Student: The target is a bacterial SRPBCC family protein: MQFSQEITVNLPRERFIELFDDPDNLKLWQQGLLSFEPVSGTPGEPGAVSRLLYKQGKGTMEMLETITRRELPEAFDGTYDAKGVHNICKNEFHDLAGTATRWVAHNTFEFSGFMKIIGLLFGSMFPKQSLRMMNNFKDFAEKHG

The starting design is a 74-residue minibinder: SDEEDDALLDLVNAGEAGYDEMMELKVERFVRYVRRVFGDSVTPEELQALIKIFREHFKVLRAFLQRFSRNKDQ

Where do they meet?

Tutor: Binder helix 3 lies between the target's strands and helices, with binder F64 among target Y80, V85, F109 and F126. Helix 1 faces target K128 and R132, helix 2 covers target F114, L121 and F122, and a trailing loop reaches target W29. All structures and binding effects here are computed, not measured.

Student: The first round is F58→A, in helix 3. What happens?

Tutor: Predicted affinity rises. Alanine still touches target F122, and binder M22 and M23 now reach that ring too, suggesting that the smaller side chain makes room for them. This becomes the working design.

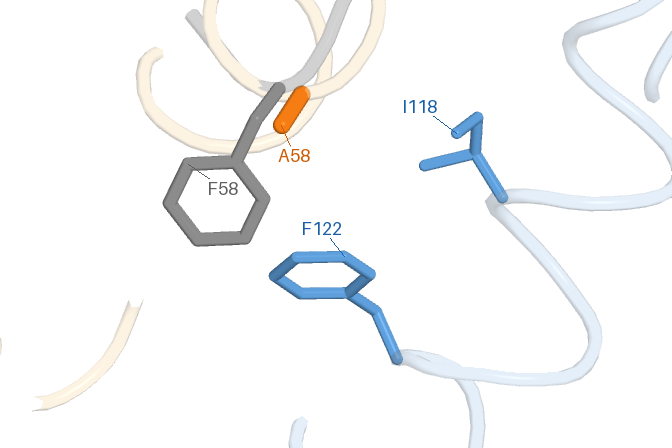
F58→A near target I118 and F122, with the old side chain gray, the new one orange and target residues blue. In every panel, a dashed line is a polar contact in that particular model; the discussion ignores those that don't recur across predictions.

Student: What about V60→E, in the same helix?

Tutor: It is predicted to bind far more weakly, so V60 stays. Valine sits against target M61, A82 and M115; glutamate keeps M61 but trades the others for K83. A charge is probably costly in such nonpolar surroundings.

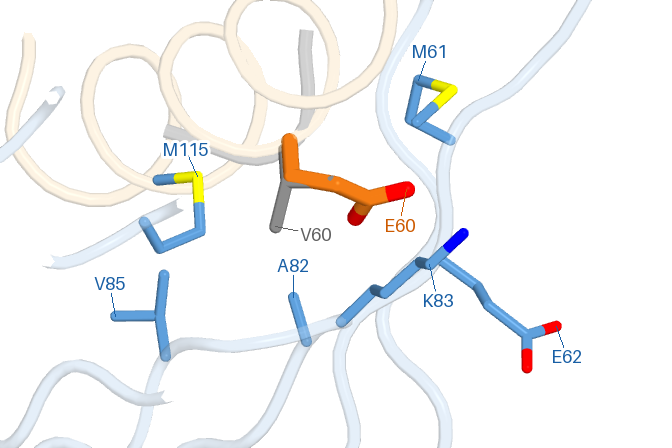
V60→E among target M61, A82, K83 and M115.

Student: And R70→F, in the trailing loop?

Tutor: That is predicted to improve binding. Arginine rests against target W29 and N136. Phenylalanine adds target L28, F137 and F140, plus a backbone hydrogen bond to N136. The ring seems to fill a hydrophobic pocket that suits arginine poorly. F70 is carried forward.

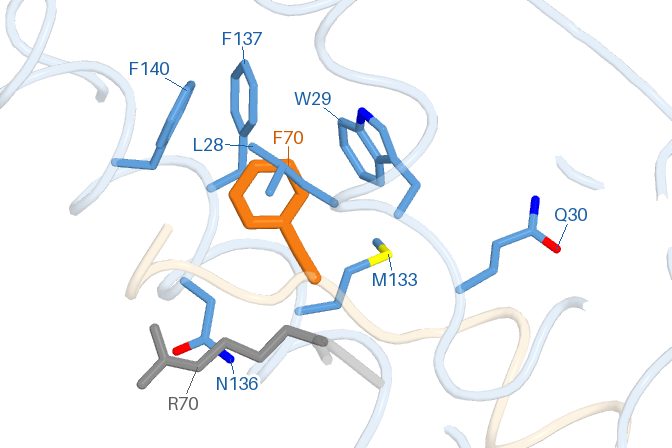
R70→F among target L28, W29, N136, F137 and F140.

Student: How do V12→Q, Y33→F and A63→L fare together, one in each helix?

Tutor: They give a better predicted binder, and all join the working design. Q12 makes a backbone hydrogen bond to target Q31, which valine only grazes. F33 keeps tyrosine's contacts with target I117, L120 and L121. L63 extends alanine's reach from target Y54 and M61 to target M63. Fuller packing may help, but no substitution can be credited alone.

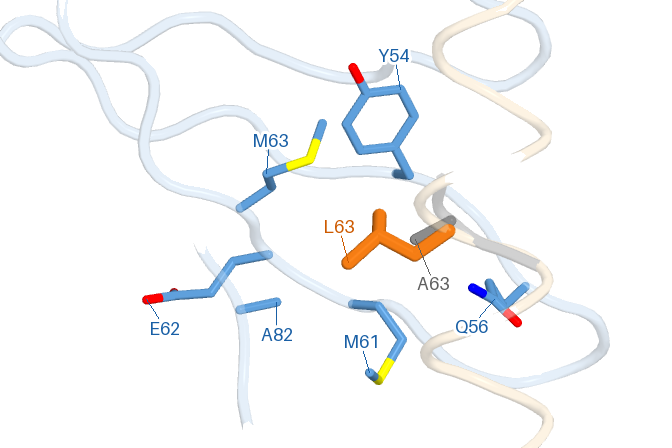
A63→L beside target Y54, M61 and M63.

Student: What does D10→N do in helix 1?

Tutor: Predicted affinity holds steady, and D10 stays. The salt bridge to target R132 becomes a hydrogen bond, so this charge appears dispensable.

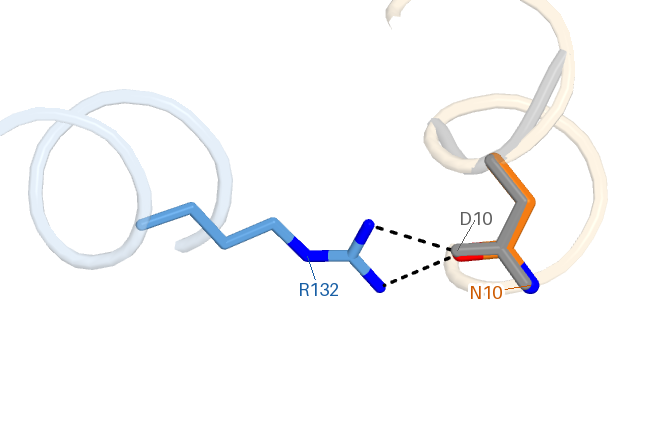
D10→N beside target R132.

Student: And L63→M, in binder helix 3?

Tutor: It is predicted to bind about as well. Methionine keeps target Y54, M61 and M63 and adds E62. Either hydrophobic side chain seems to cover these strands adequately, and leucine remains.

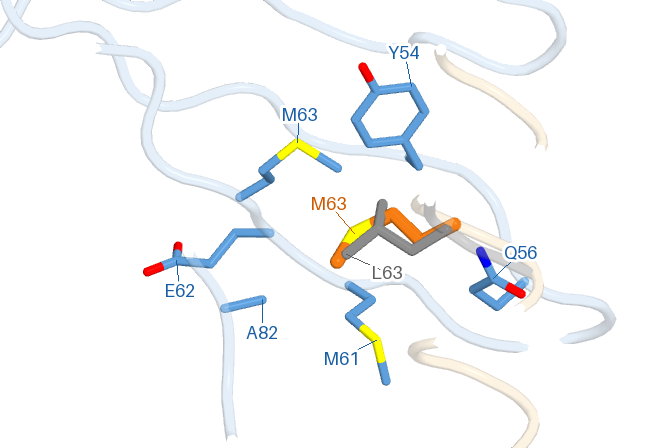
Binder L63→M against target Y54, M61, E62 and M63.

Student: What comes of S69→L, in the loop?

Tutor: Predicted binding hardly moves, so S69 stays. Serine's hydrogen bonds to the backbone of target Q30 and Q31 give way to leucine leaning on Q31. New hydrogen bonds from binder R62 to target K55 and Q56 may compensate.

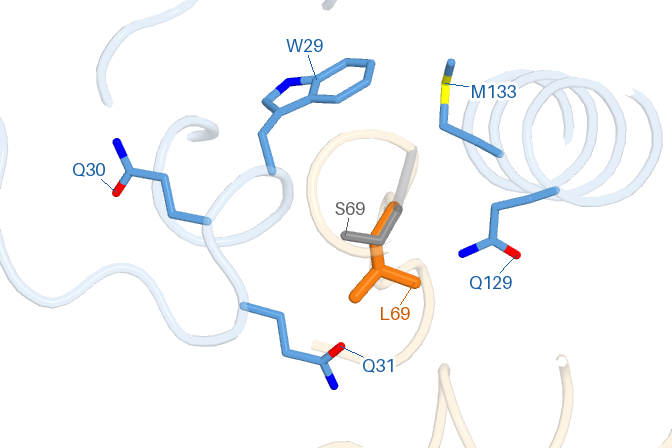
S69→L near target Q30 and Q31.

Student: How about I53→M, in helix 3?

Tutor: It makes a comparable predicted binder. Both side chains offer a nonpolar surface to target F114, and no other contact changes. The working design keeps I53.

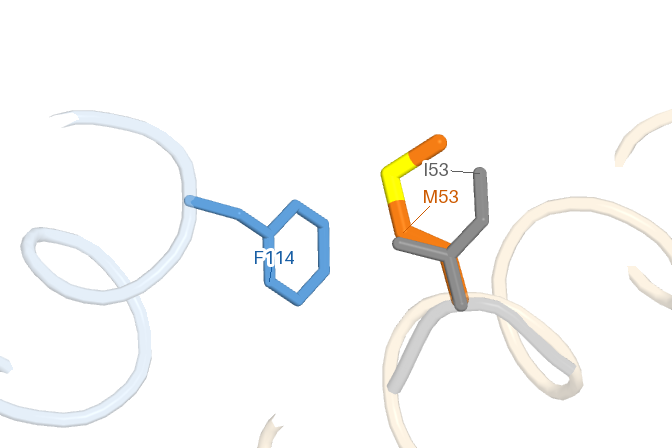
I53→M beside target F114.

Student: This round combines Q12→V in helix 1, Y19→R in helix 2 and F70→R in the loop. The result?

Tutor: Predicted affinity falls sharply, and none is kept. V12 retains the backbone bond to target Q31, while R19 holds target G57 but loses Q56. R70 only skims the target, giving up phenylalanine's contacts with L28, F137 and F140. Given the earlier round on position 70 alone, emptying that pocket is a likely cause, though the other substitutions may contribute.

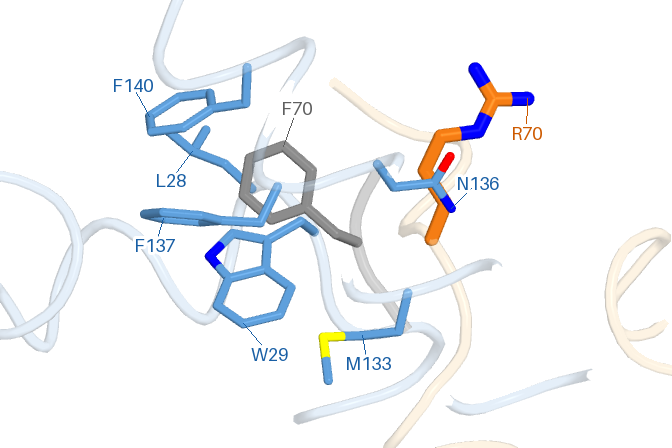
F70→R among target L28, W29, F137 and F140.

Student: What about K59→W, V60→M and R67→F, all in helix 3?

Tutor: That is a much poorer predicted binder, and it is set aside. In the working design, K59 meets target Q56 and M61, V60 touches target M115, and R67 lies against target M63 and Y80 while hydrogen bonding to N87. The variant cannot be placed reliably, so its contacts are unknown. Crowding by bulkier side chains is only a guess.

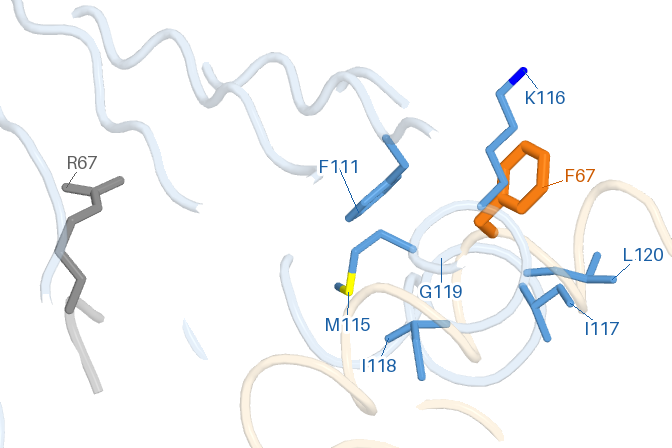
R67→F, with the variant laid onto the earlier design's pose and target F111, M115, I117 and I118 among the residues drawn.

Student: And D5→E, Y19→R and R62→Y, spread over the three helices?

Tutor: Together they are predicted to impair binding, and are dropped. E5 keeps the hydrogen bond to target S124 and forms a salt bridge with K128, but leaves M125. R19 loses target G57, while Y62 touches target Q56 as arginine does. Y19→R has now appeared in two poorer predicted binders, but not alone, so its role is uncertain.

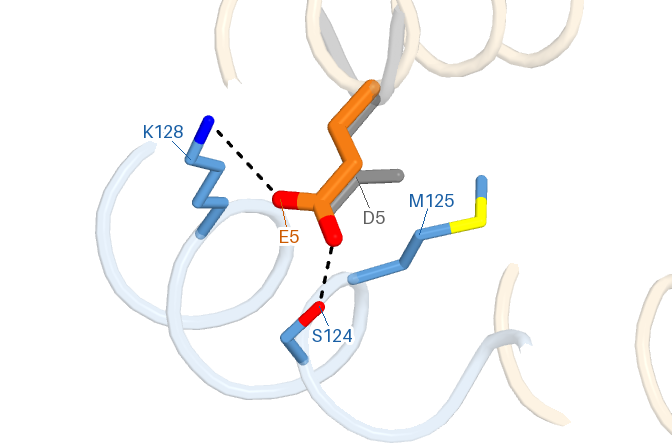
D5→E near target S124, M125 and K128.

Student: What follows from L8→I and N13→D in helix 1, with Q66→L in helix 3?

Tutor: The variant is predicted to bind more weakly, so the working design stands. I8 keeps target M125 but loses F122. D13 gains a salt bridge to target R132 and loses the backbone bond to Q31. L66 still touches target Y54, but its side chain cannot make glutamine's hydrogen bonds to Q31, K55 and Q56. The combined losses plausibly outweigh the new charge pair.

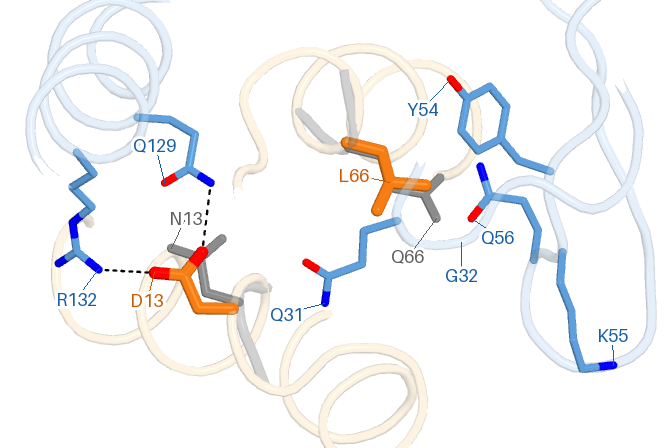
Q66→L and N13→D with target Q31, Y54, K55, Q56, Q129 and R132.

Student: How does R29→K do, in helix 2?

Tutor: Predicted affinity is essentially unchanged, and R29 stays. Lysine likewise donates a hydrogen bond to the backbone of target L121 and touches F122, apparently doing much the same job.

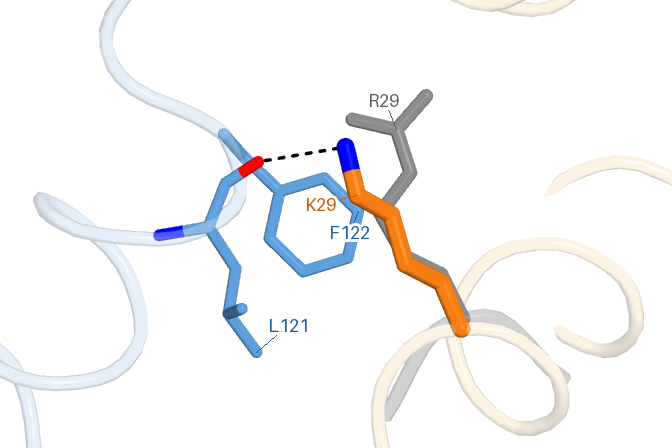
R29→K beside target L121 and F122.

Student: Back in helix 1, what about D10→T?

Tutor: It is predicted to leave binding much as it is, and is not adopted. Threonine has no lasting target contact, and both position 10 and binder D6 lose their salt bridges to target R132. Those pairs may add little.

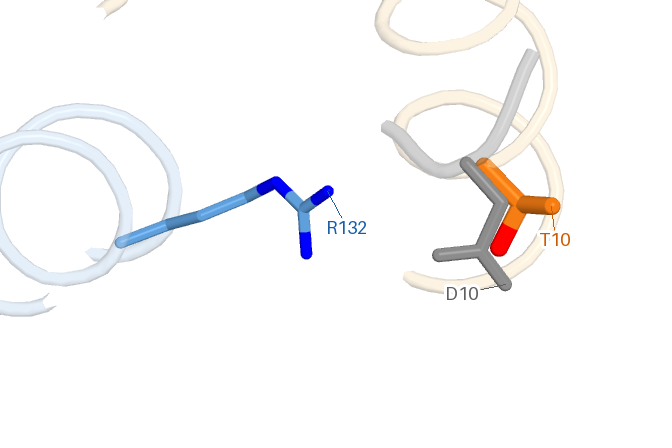
D10→T near target R132.

Student: And D10→S?

Tutor: Predicted affinity again stays level. Serine also lets go of target R132. D10 remains, though three neutral replacements suggest that its salt bridge is optional, perhaps because water competes for the charges.

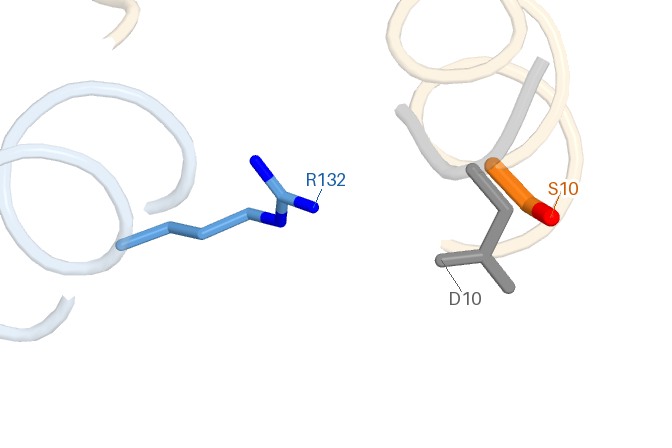
D10→S near target R132.

Student: What does N13→T do, a turn further along?

Tutor: The predicted binding is similar, so N13 stays. The hydrogen bond to target Q129 disappears, while the backbone bond to target Q31 survives. Asparagine's amide seems unnecessary.

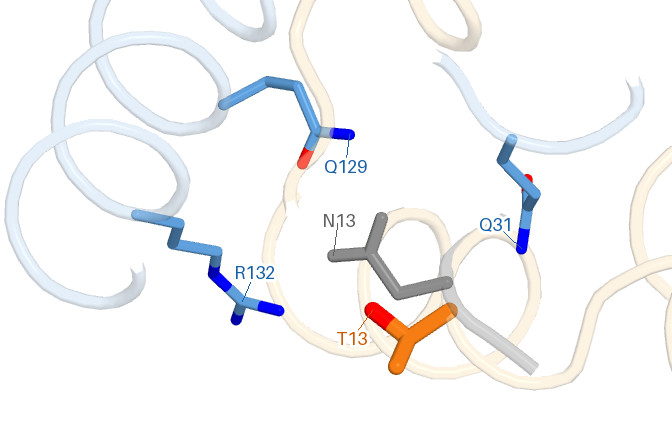
N13→T near target Q31, Q129 and R132.

Student: And F30→I, in helix 2?

Tutor: Predicted affinity falls. Phenylalanine spans target F114, I117 and L121, whereas isoleucine merely brushes L121, and binder F33 loses I117 as well. Being hydrophobic is apparently insufficient without the ring's reach. F30 is retained.

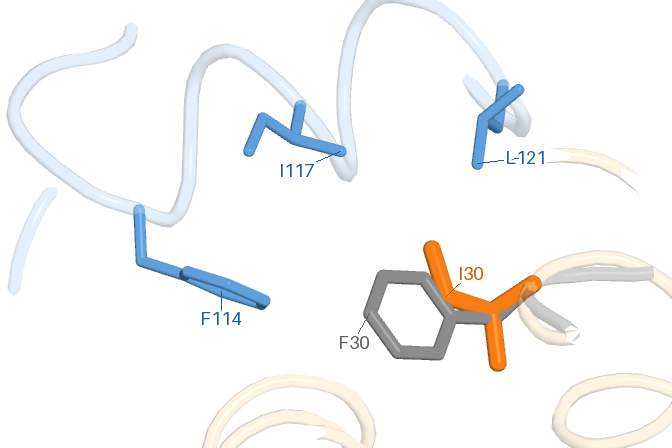
F30→I facing target F114, I117 and L121.

Student: What happens with K26→A, in the same helix?

Tutor: It is predicted to bind about equally well. Alanine still touches target F122, so lysine's length and charge seem to contribute little. K26 stays.

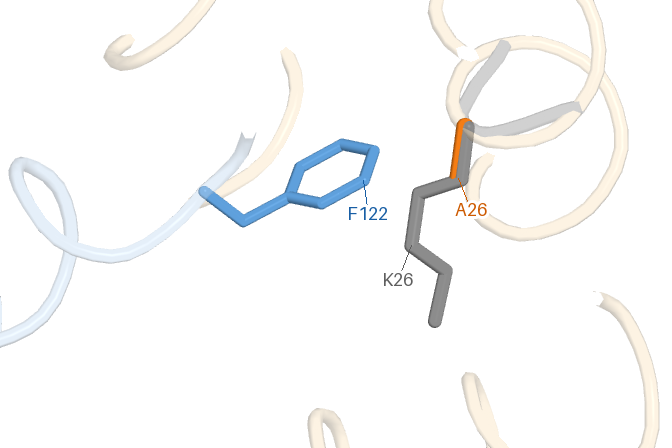
K26→A beside target F122.

Student: How about R67→L, in helix 3?

Tutor: There is no clear shift in predicted affinity, and R67 remains. Leucine loses the hydrogen bond to target N87 but preserves contact with target M63 and Y80, suggesting that nonpolar contact is enough here.

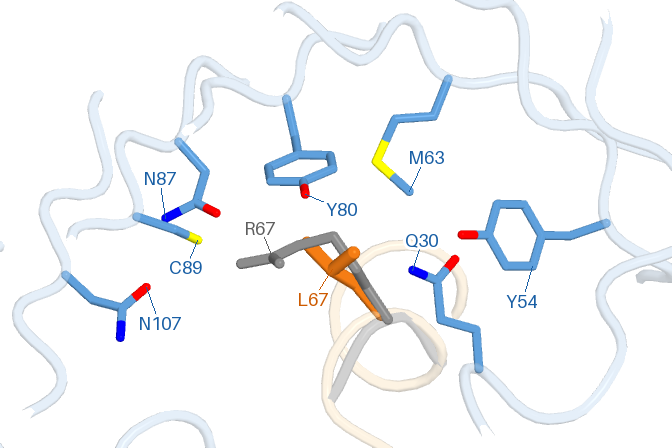
R67→L among target M63, Y80 and N87.

Student: Which design ranks best overall?

Tutor: The working design with V12→Q, Y33→F, F58→A, A63→L and R70→F. Its interface is modelled with confidence, and it is predicted to bind far more tightly than the start: SDEEDDALLDLQNAGEAGYDEMMELKVERFVRFVRRVFGDSVTPEELQALIKIFREHAKVLRLFLQRFSFNKDQ

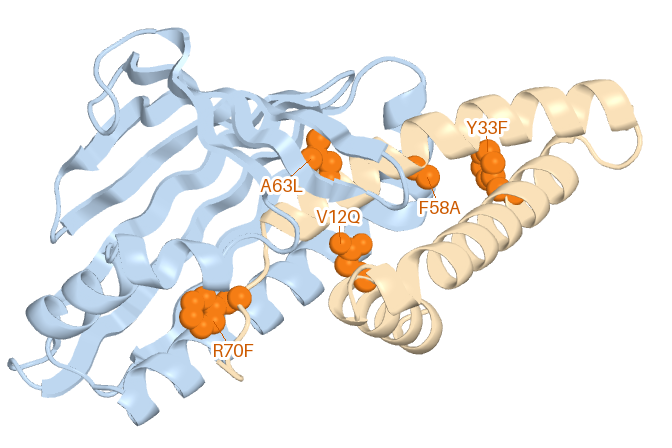
The final complex, with the target pale blue, the binder pale orange and side chains that differ from the start as orange spheres.

Student: So what does this target want from a binder?

Tutor: The predictions favor hydrophobic side chains sized to their sites. The clearest cases are aromatic rings at binder position 70, against target L28, W29, F137 and F140, and at position 30, across target F114, I117 and L121. They also favor a small residue at 58 and nonpolar valine at 60, with leucine or methionine equally suitable at 63. Binder L61, F64, L65 and F68 form the modelled core around target F126, although no round tests them.

Binder positions 10, 13, 26, 29, 53, 67 and 69 tolerate the single substitutions tried, often despite losing a hydrogen bond or salt bridge. The predictions argue against glutamate at 60, arginine at 70 and isoleucine at 30. With less certainty about the individual causes, they favor keeping Y19 and the hydrogen bonding of Q66, and avoiding bulky hydrophobic replacements at 59, 60 and 67 together.